# Fitting a minibinder to an RNA-binding protein

How do you grip a surface that is both charged and greasy? Our target, an RNA-binding protein, presents a cluster of arginines beside exposed methionine, leucine and valine. A binder must cover the nonpolar atoms without stranding charges away from water or a partner.

Target sequence: MATQKFMGRNQLVARLGAQVGSPEKATAILKARGDMDASGALTSKGKKRDSMTAAERAKDRAARASGKSPAKFSYNPKTNTAKLKGF

Starting 91-residue helical minibinder: MSLEELEKYTLESAEEQLEKYFDILESGDITDKEYKEVIDGFVDLIKDIWQKFVSHGKESAEAFLRNPRMQKKLKRFRKLVDKYLEKKAKQ

The predicted pose of the binder on its target:
């Protein structure tokens, strides 16, 4: 039995929708993020982000917030955040 | 790592992450940028939970999300997001 490590479009909409109140709210969020296009398909950005690890996603969030490279951060699994390395 | 250990660590991590989002969402001066960052983190959290549990079957992720402590925090998150969106709609 193969184990799929990423959600994919349908599971993402279903799981996020259960938490935000509806599939319609979930798709609105994903479109606003640029993860989903107008037709409801995942964009290149959405597919890439779906395939990331938790550490990669956390570093990407910190990088965008700070303007620094993701490589400058280390992942903290306790808080699911990334902090600048002592480099 | 056993399923039980995974559940314990994931619960602790998810709760800490959500508590940070509560602090931001409950501030009186949340900006559109801060809201988008919170939402980005939340969408990632849902993906992170899925990835952690998928090797134990999809039902394990669903059972984790049904945990009463998780549900309490997830419902609080939704209420805070709805409150922000109502405020924005009135502008």
């Amino acid at each position: 039995m193969a184990t799929q490590k990423f959600m994919g479009r349908n599971q993402l909409v279903a799981r996020l929708g259960a938490q935000v109140g509806s599939p319609e709210k979930a798709t609105a969020i994903l479109k606003a993020r640029g993860d989903m296009d107008a037709s409801g398909a995942l964009t290149s950005k959405g597919k890439k982000r779906d395939s990331m690890t938790a550490a990669e996603r956390a570093k990407d969030r910190a990088a965008r917030a700070s303007g620094k490279s993701p490589a400058k951060f280390s992942y903290n699994p306790k808080t699911n955040t990334a902090k600048l390395k002592g480099f | 790592m056993s399923l039980e250990e995974l559940e314990k660590y994931t619960l602790e991590s998810a709760e800490e992450q959500l508590e940070k989002y509560f602090d931001i969402l409950e501030s009186g001066d949340i900006t559109d940028k801060e809201y988008k960052e919170v939402i980005d983190g939340f969408v990632d959290l849902i993906k992170d939970i899925w990835q952690k549990f998928v090797s134990h079957g999809k039902e394990s992720a669903e059972a984790f999300l049904r945990n009463p402590r998780m549900q309490k925090k997830l419902k609080r998150f939704r209420k805070l997001v709805d409150k922000y969106l109502e405020k924005k709609a009135k502008q």

Nothing here has been made or assayed; structures and outcomes alike are computed. Each round alters the parent sequence, the best design so far, and substitutions always refer to the binder.

## Round 1: p.Asp40Ser, p.Phe42Arg, p.Ile46Leu

Problem: Would swapping the parent sequence for this variant improve our hit?

Solution: No, a large predicted setback, with no reliable binding arrangement. In the parent, Asp40 pairs with target Arg33 and Arg64, Phe42 covers target Leu16 and Gln19, and Ile46 meets target Met7. Removing an acid while charging a greasy contact plausibly hurts twice.

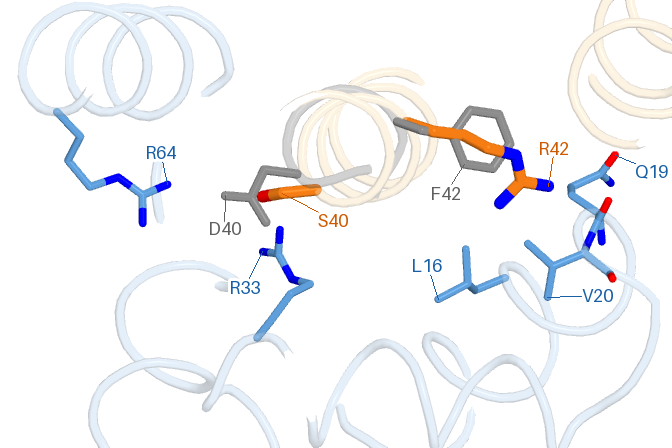
p.Asp40Ser and p.Phe42Arg on the parent's pose, with old side chains gray, new ones orange, and target residues, including Leu16, Arg33 and Arg64, blue. Dashes in these pictures mark polar contacts in a single prediction; only those that persist from model to model count as bonds in the text.

## Round 2: p.Gln17Asp

Problem: Hypothetically, would p.Gln17Asp make binding worse or better?

Solution: Far worse, by prediction. Gln17, on helix 1, hydrogen-bonds to target Asn80, whereas Asp17 finds no lasting partner. Aspartate is shorter and lacks the amide's hydrogen-bond donor, and either difference could matter.

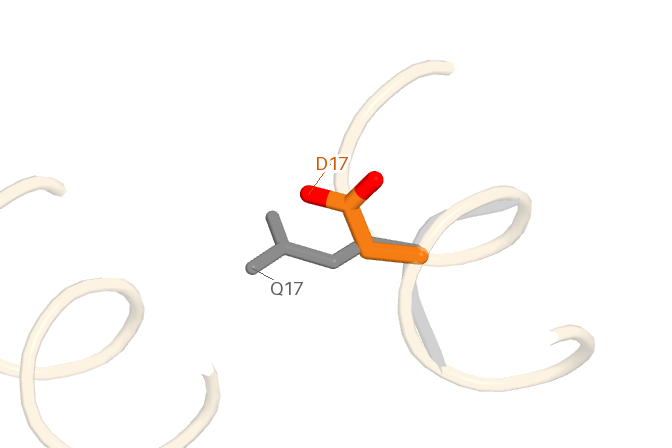
p.Gln17Asp, with the parent overlaid on the new pose and no target residue near enough to draw.

## Round 3: p.Glu37Lys, p.Leu45Ala, p.Asp82Ile

Problem: Should I prioritize making this variant?

Solution: No, predicted binding falls sharply, and the complex becomes uncertain. Glu37 and Leu45 only graze the target, but Asp82 forms a salt bridge with target Lys25 that isoleucine cannot. A more positive binder may also suit this basic surface poorly.

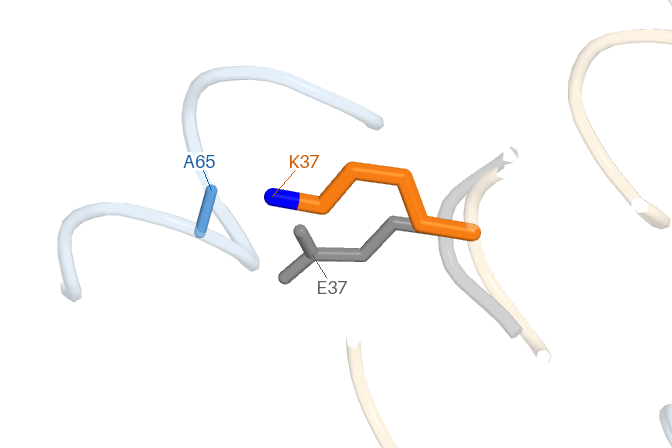
p.Glu37Lys on the parent's pose, near target Ala65.

## Round 4: p.Val54Tyr

Problem: Would p.Val54Tyr be a step backward?

Solution: No, a predicted step forward, and it joins the parent sequence. Local contacts do not explain why: Val54 rests against target Thr3 and Gln4, which Tyr54 merely brushes. Elsewhere, binder Phe42 gains target Val20, while binder Ile46 loses target Met7.

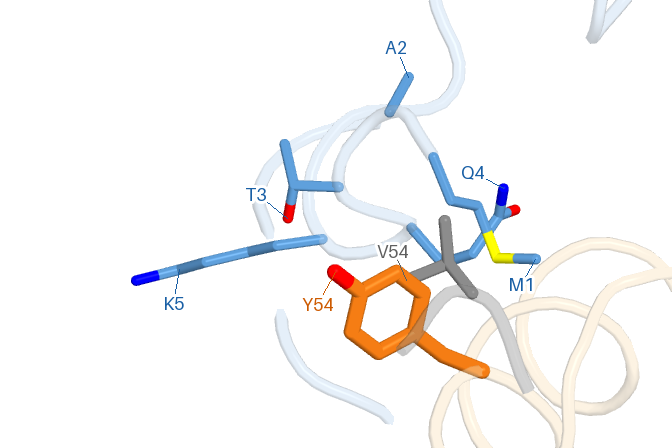
p.Val54Tyr beside target Ala2, Thr3 and Gln4.

## Round 5: p.Ile39Met, p.Asp40Trp, p.Arg78Ile

Problem: Would adopting these substitutions improve our hit?

Solution: No, a modelled setback. Met39 settles against target Ile29, and Ile78 against target Gln19 and Val20. Trp40 lies along target Arg33 and Arg64 but forfeits both salt bridges, suggesting that bulk replaces charge pairing poorly here.

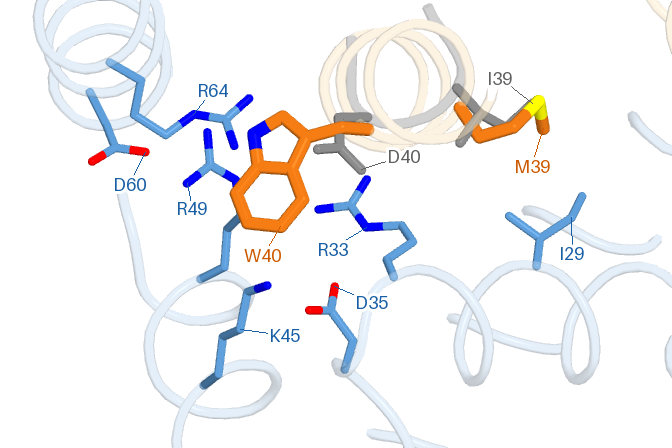
p.Asp40Trp and p.Ile39Met near target Ile29, Arg33 and Arg64.

## Round 6: p.Asp44Asn, p.Lys47Arg, p.Leu65Tyr

Problem: Would this trio make binding worse or better?

Solution: Much worse in the prediction, which yields no dependable pose. Asparagine neutralizes Asp44, the partner of target Arg49 and Arg61. Arg47 keeps a positive charge where lysine already sits near target Arg33, while Leu65 only skims target Gln19. Electrostatics is a likely culprit.

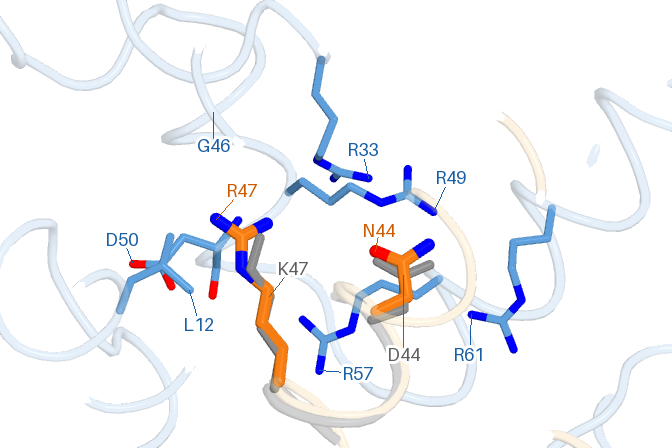
p.Lys47Arg and p.Asp44Asn on the parent's pose, among target Arg33, Arg49, Arg57 and Arg61.

## Round 7: p.Glu59Ser, p.Leu65Tyr, p.Leu74Phe

Problem: Does this variant deserve priority?

Solution: Yes, expected binding rises, and all three substitutions carry forward. Both leucines scarcely reach target Gln19; now Tyr65 leans on target Arg15 and Phe74 on target Gln19. Larger rings probably close these gaps. Position 59 stays out of contact.

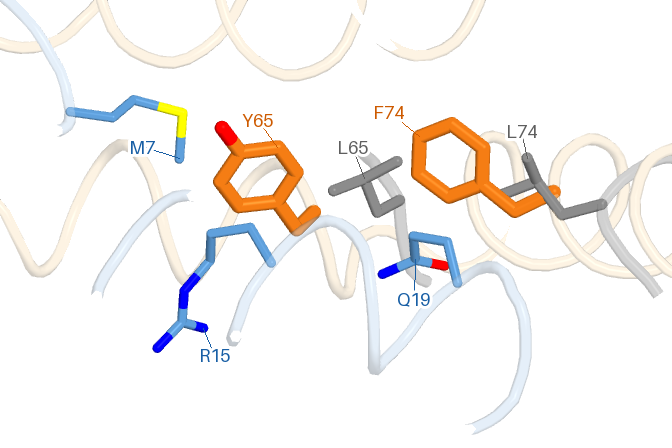
p.Leu65Tyr and p.Leu74Phe with target Arg15 and Gln19.

## Round 8: p.Lys20Arg, p.Tyr21Arg, p.Arg78His

Problem: Would these substitutions be a step backward?

Solution: Yes, computed binding worsens. Arg20 and His78 add hydrogen bonds to the target backbone at Thr79 and Val20. However, Arg21 puts positive charge beside target Arg61, which tyrosine only grazes, and repulsion may outweigh those gains.

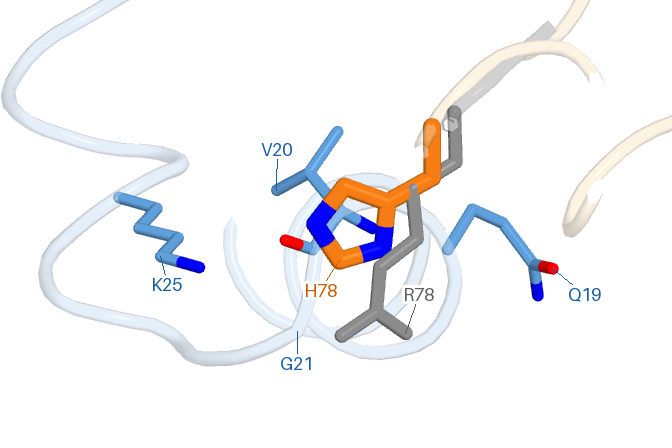
p.Arg78His near target Val20, Gly21 and Lys25.

## Round 9: p.Asp40Ser, p.Trp50Glu, p.Gln51Ser

Problem: Would switching to this variant improve our hit?

Solution: No, a major predicted setback. Ser40 hydrogen-bonds to target Arg33 but loses the salt bridges, and Ser51 drops glutamine's bonds to target Met52 and Arg57. Glu50 pairs with target Arg15 yet surrenders tryptophan's contacts with target Gln4 and Phe6. Any of these losses could contribute.

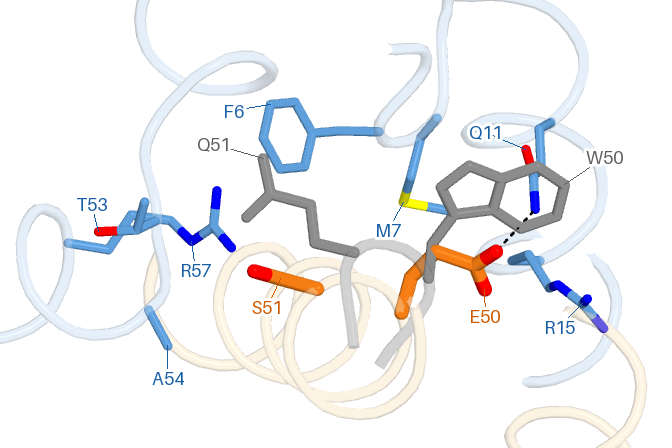
p.Trp50Glu and p.Gln51Ser near target Phe6, Met7, Arg15 and Arg57.

## Round 10: p.Tyr9Met, p.Lys47Gln, p.Val81Ile

Problem: Hypothetically, does this combination bind worse or better?

Solution: Better, as modelled, and it becomes the parent sequence. Gln47 preserves lysine's packing against target Met7, Leu12 and Arg57, hydrogen-bonds to target Asp50, and presumably relieves repulsion from target Arg33. Ile81 reaches target Val20, which valine misses. Position 9 makes no stable contact either way.

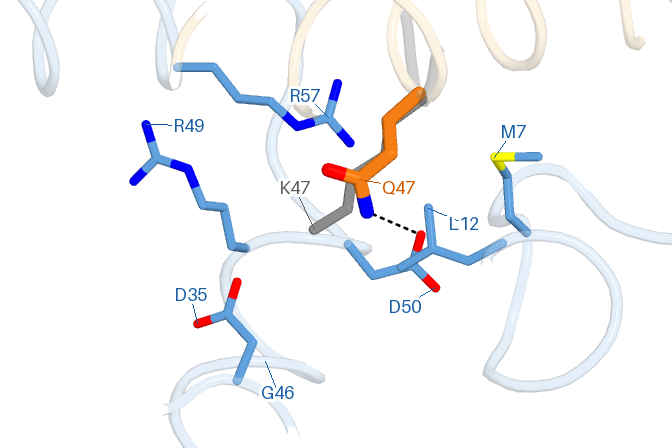
p.Lys47Gln among target Met7, Leu12, Asp50 and Arg57.

## Round 11: p.Ile39Met, p.Asp48Pro, p.Gln51Leu

Problem: Should I move this variant up the queue?

Solution: No, predicted binding drops steeply, leaving no trustworthy pose. Ile39 is peripheral, but Asp48 bonds to target Arg57 and Asn80, and Gln51 to the target backbone. Neither new side chain can do that, and proline probably distorts helix 2.

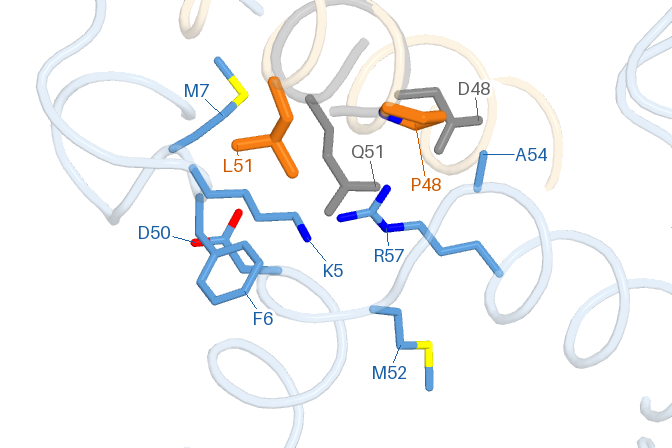
p.Gln51Leu and p.Asp48Pro on the parent's pose, near target Met52, Ala54 and Arg57.

## Round 12: p.Lys58Phe

Problem: Would p.Lys58Phe set this binder back?

Solution: No, the prediction is more like standing still, so the parent stays. Phe58 replaces a like-charge encounter with target Arg15 by packing against it. Binder Glu62 loses its own packing there, perhaps cancelling the benefit.

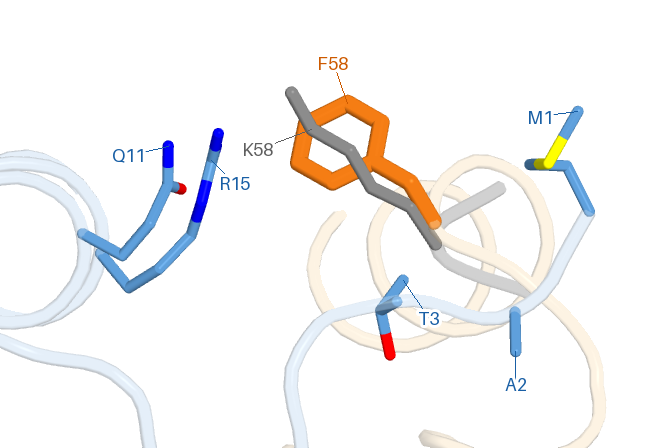
p.Lys58Phe near target Gln11 and Arg15.

## Round 13: p.Ser27Lys, p.Trp50Glu, p.Lys58Pro

Problem: Would trading the parent for this variant improve our hit?

Solution: No, a computed setback. Glu50 still touches target Met7 and Gln11 and adds a salt bridge to target Arg15, but binder Ile46 loses target Met7 and Leu16. Lys27 and Pro58 have no lasting partners. Tryptophan's bulk may support the surrounding hydrophobic packing.

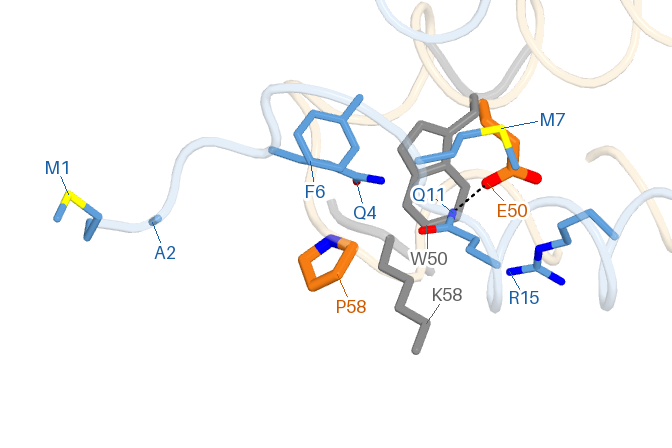
p.Trp50Glu and p.Lys58Pro with target Met7, Gln11 and Arg15.

## Round 14: p.Glu16Arg, p.Gln51Ser, p.Leu85Glu

Problem: Would these changes make binding worse or better?

Solution: Better, by prediction, and all three are kept. Glu85 forms a salt bridge with target Lys25 where leucine makes no contact. Arg16 trades packing against target Thr79 for a hydrogen bond to the backbone of target Lys78. Ser51 bonds to target Met52 and Arg57, unlike in round 9, so its role seems context-dependent.

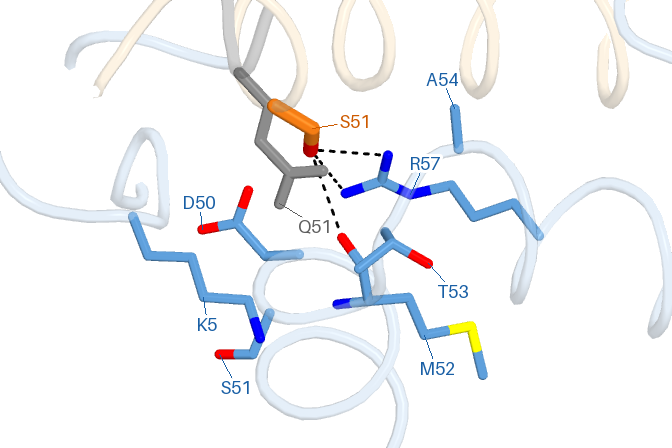
p.Gln51Ser beside target Met52, Ala54 and Arg57.

## Round 15: p.Lys36Glu, p.Asp44Asn, p.Arg78Tyr

Problem: Is this a variant to prioritize?

Solution: No, expected binding falls heavily, without a credible pose. Glu36 should suit nearby target Arg64, but Asn44 cannot keep aspartate's salt bridges to target Arg33, Arg49 and Arg61. Tyr78 might also disturb arginine's fit against target Val20 and Gly21.

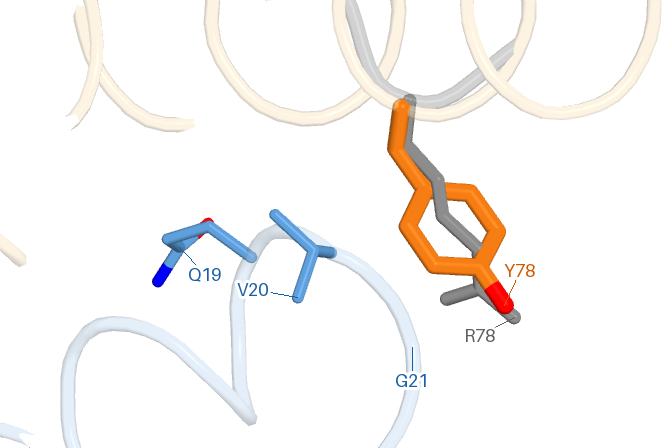
p.Arg78Tyr on the parent's pose, near target Gln19, Val20 and Gly21.

## Round 16: p.Phe74Tyr

Problem: Would p.Phe74Tyr be a step backward?

Solution: No, predicted binding holds about level, and Phe74 stays. Either ring rests on target Gln19, and the added hydroxyl finds no evident partner.

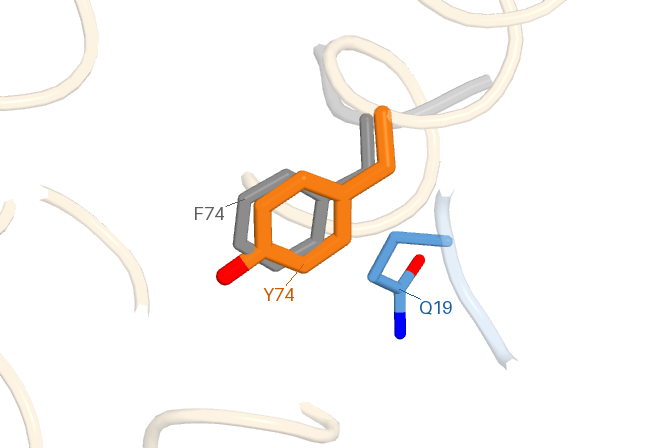
p.Phe74Tyr against target Gln19.

## Round 17: p.Ile81Met

Problem: Would swapping in p.Ile81Met improve our hit?

Solution: No, it is a lateral change in the model, and Ile81 stays. Methionine keeps the contact with target Val20 and adds target Lys25, but ordering its flexible chain may offset that gain.

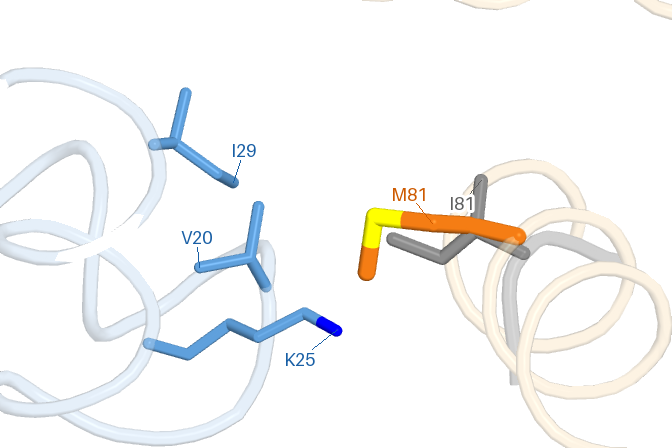
p.Ile81Met near target Val20, Lys25 and Ile29.

## What this target wants

The best design comes from round 14 and is predicted to bind far better than the start. It carries p.Tyr9Met, p.Glu16Arg, p.Lys47Gln, p.Gln51Ser, p.Val54Tyr, p.Glu59Ser, p.Leu65Tyr, p.Leu74Phe, p.Val81Ile and p.Leu85Glu.

Final sequence: MSLEELEKMTLESAERQLEKYFDILESGDITDKEYKEVIDGFVDLIQDIWSKFYSHGKSSAEAFYRNPRMQKKFKRFRKLIDKYEEKKAKQ

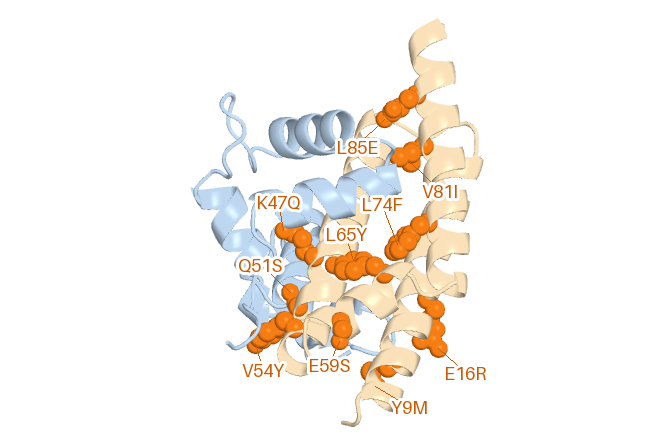
The final complex, with the target pale blue, the binder pale orange and substituted side chains as orange spheres.

The predictions favor acids facing the target's basic residues. On helix 2, binder Asp40, Asp44 and Asp48 meet the arginine cluster, with neutral Gln47 alongside. Binder Glu62 pairs with target Arg15, and binder Asp82 and Glu85 with target Lys25.

They also favor hydrophobic cover from binder Phe42, Val43, Ile46 and Trp50 over target Met7, Leu16 and Val20. Aromatics at binder positions 54, 65 and 74 and a nonpolar chain at 81 extend the interface, while binder Gln17 offers an amide to target Asn80.

The predictions disfavor variants that remove those helix 2 acids, trade Trp50 for glutamate, replace binder Arg78, add positive charge beside target arginines or put proline in helix 2. These warnings are inferences from grouped substitutions; only the gain from p.Val54Tyr and the loss from p.Gln17Asp trace to a single change.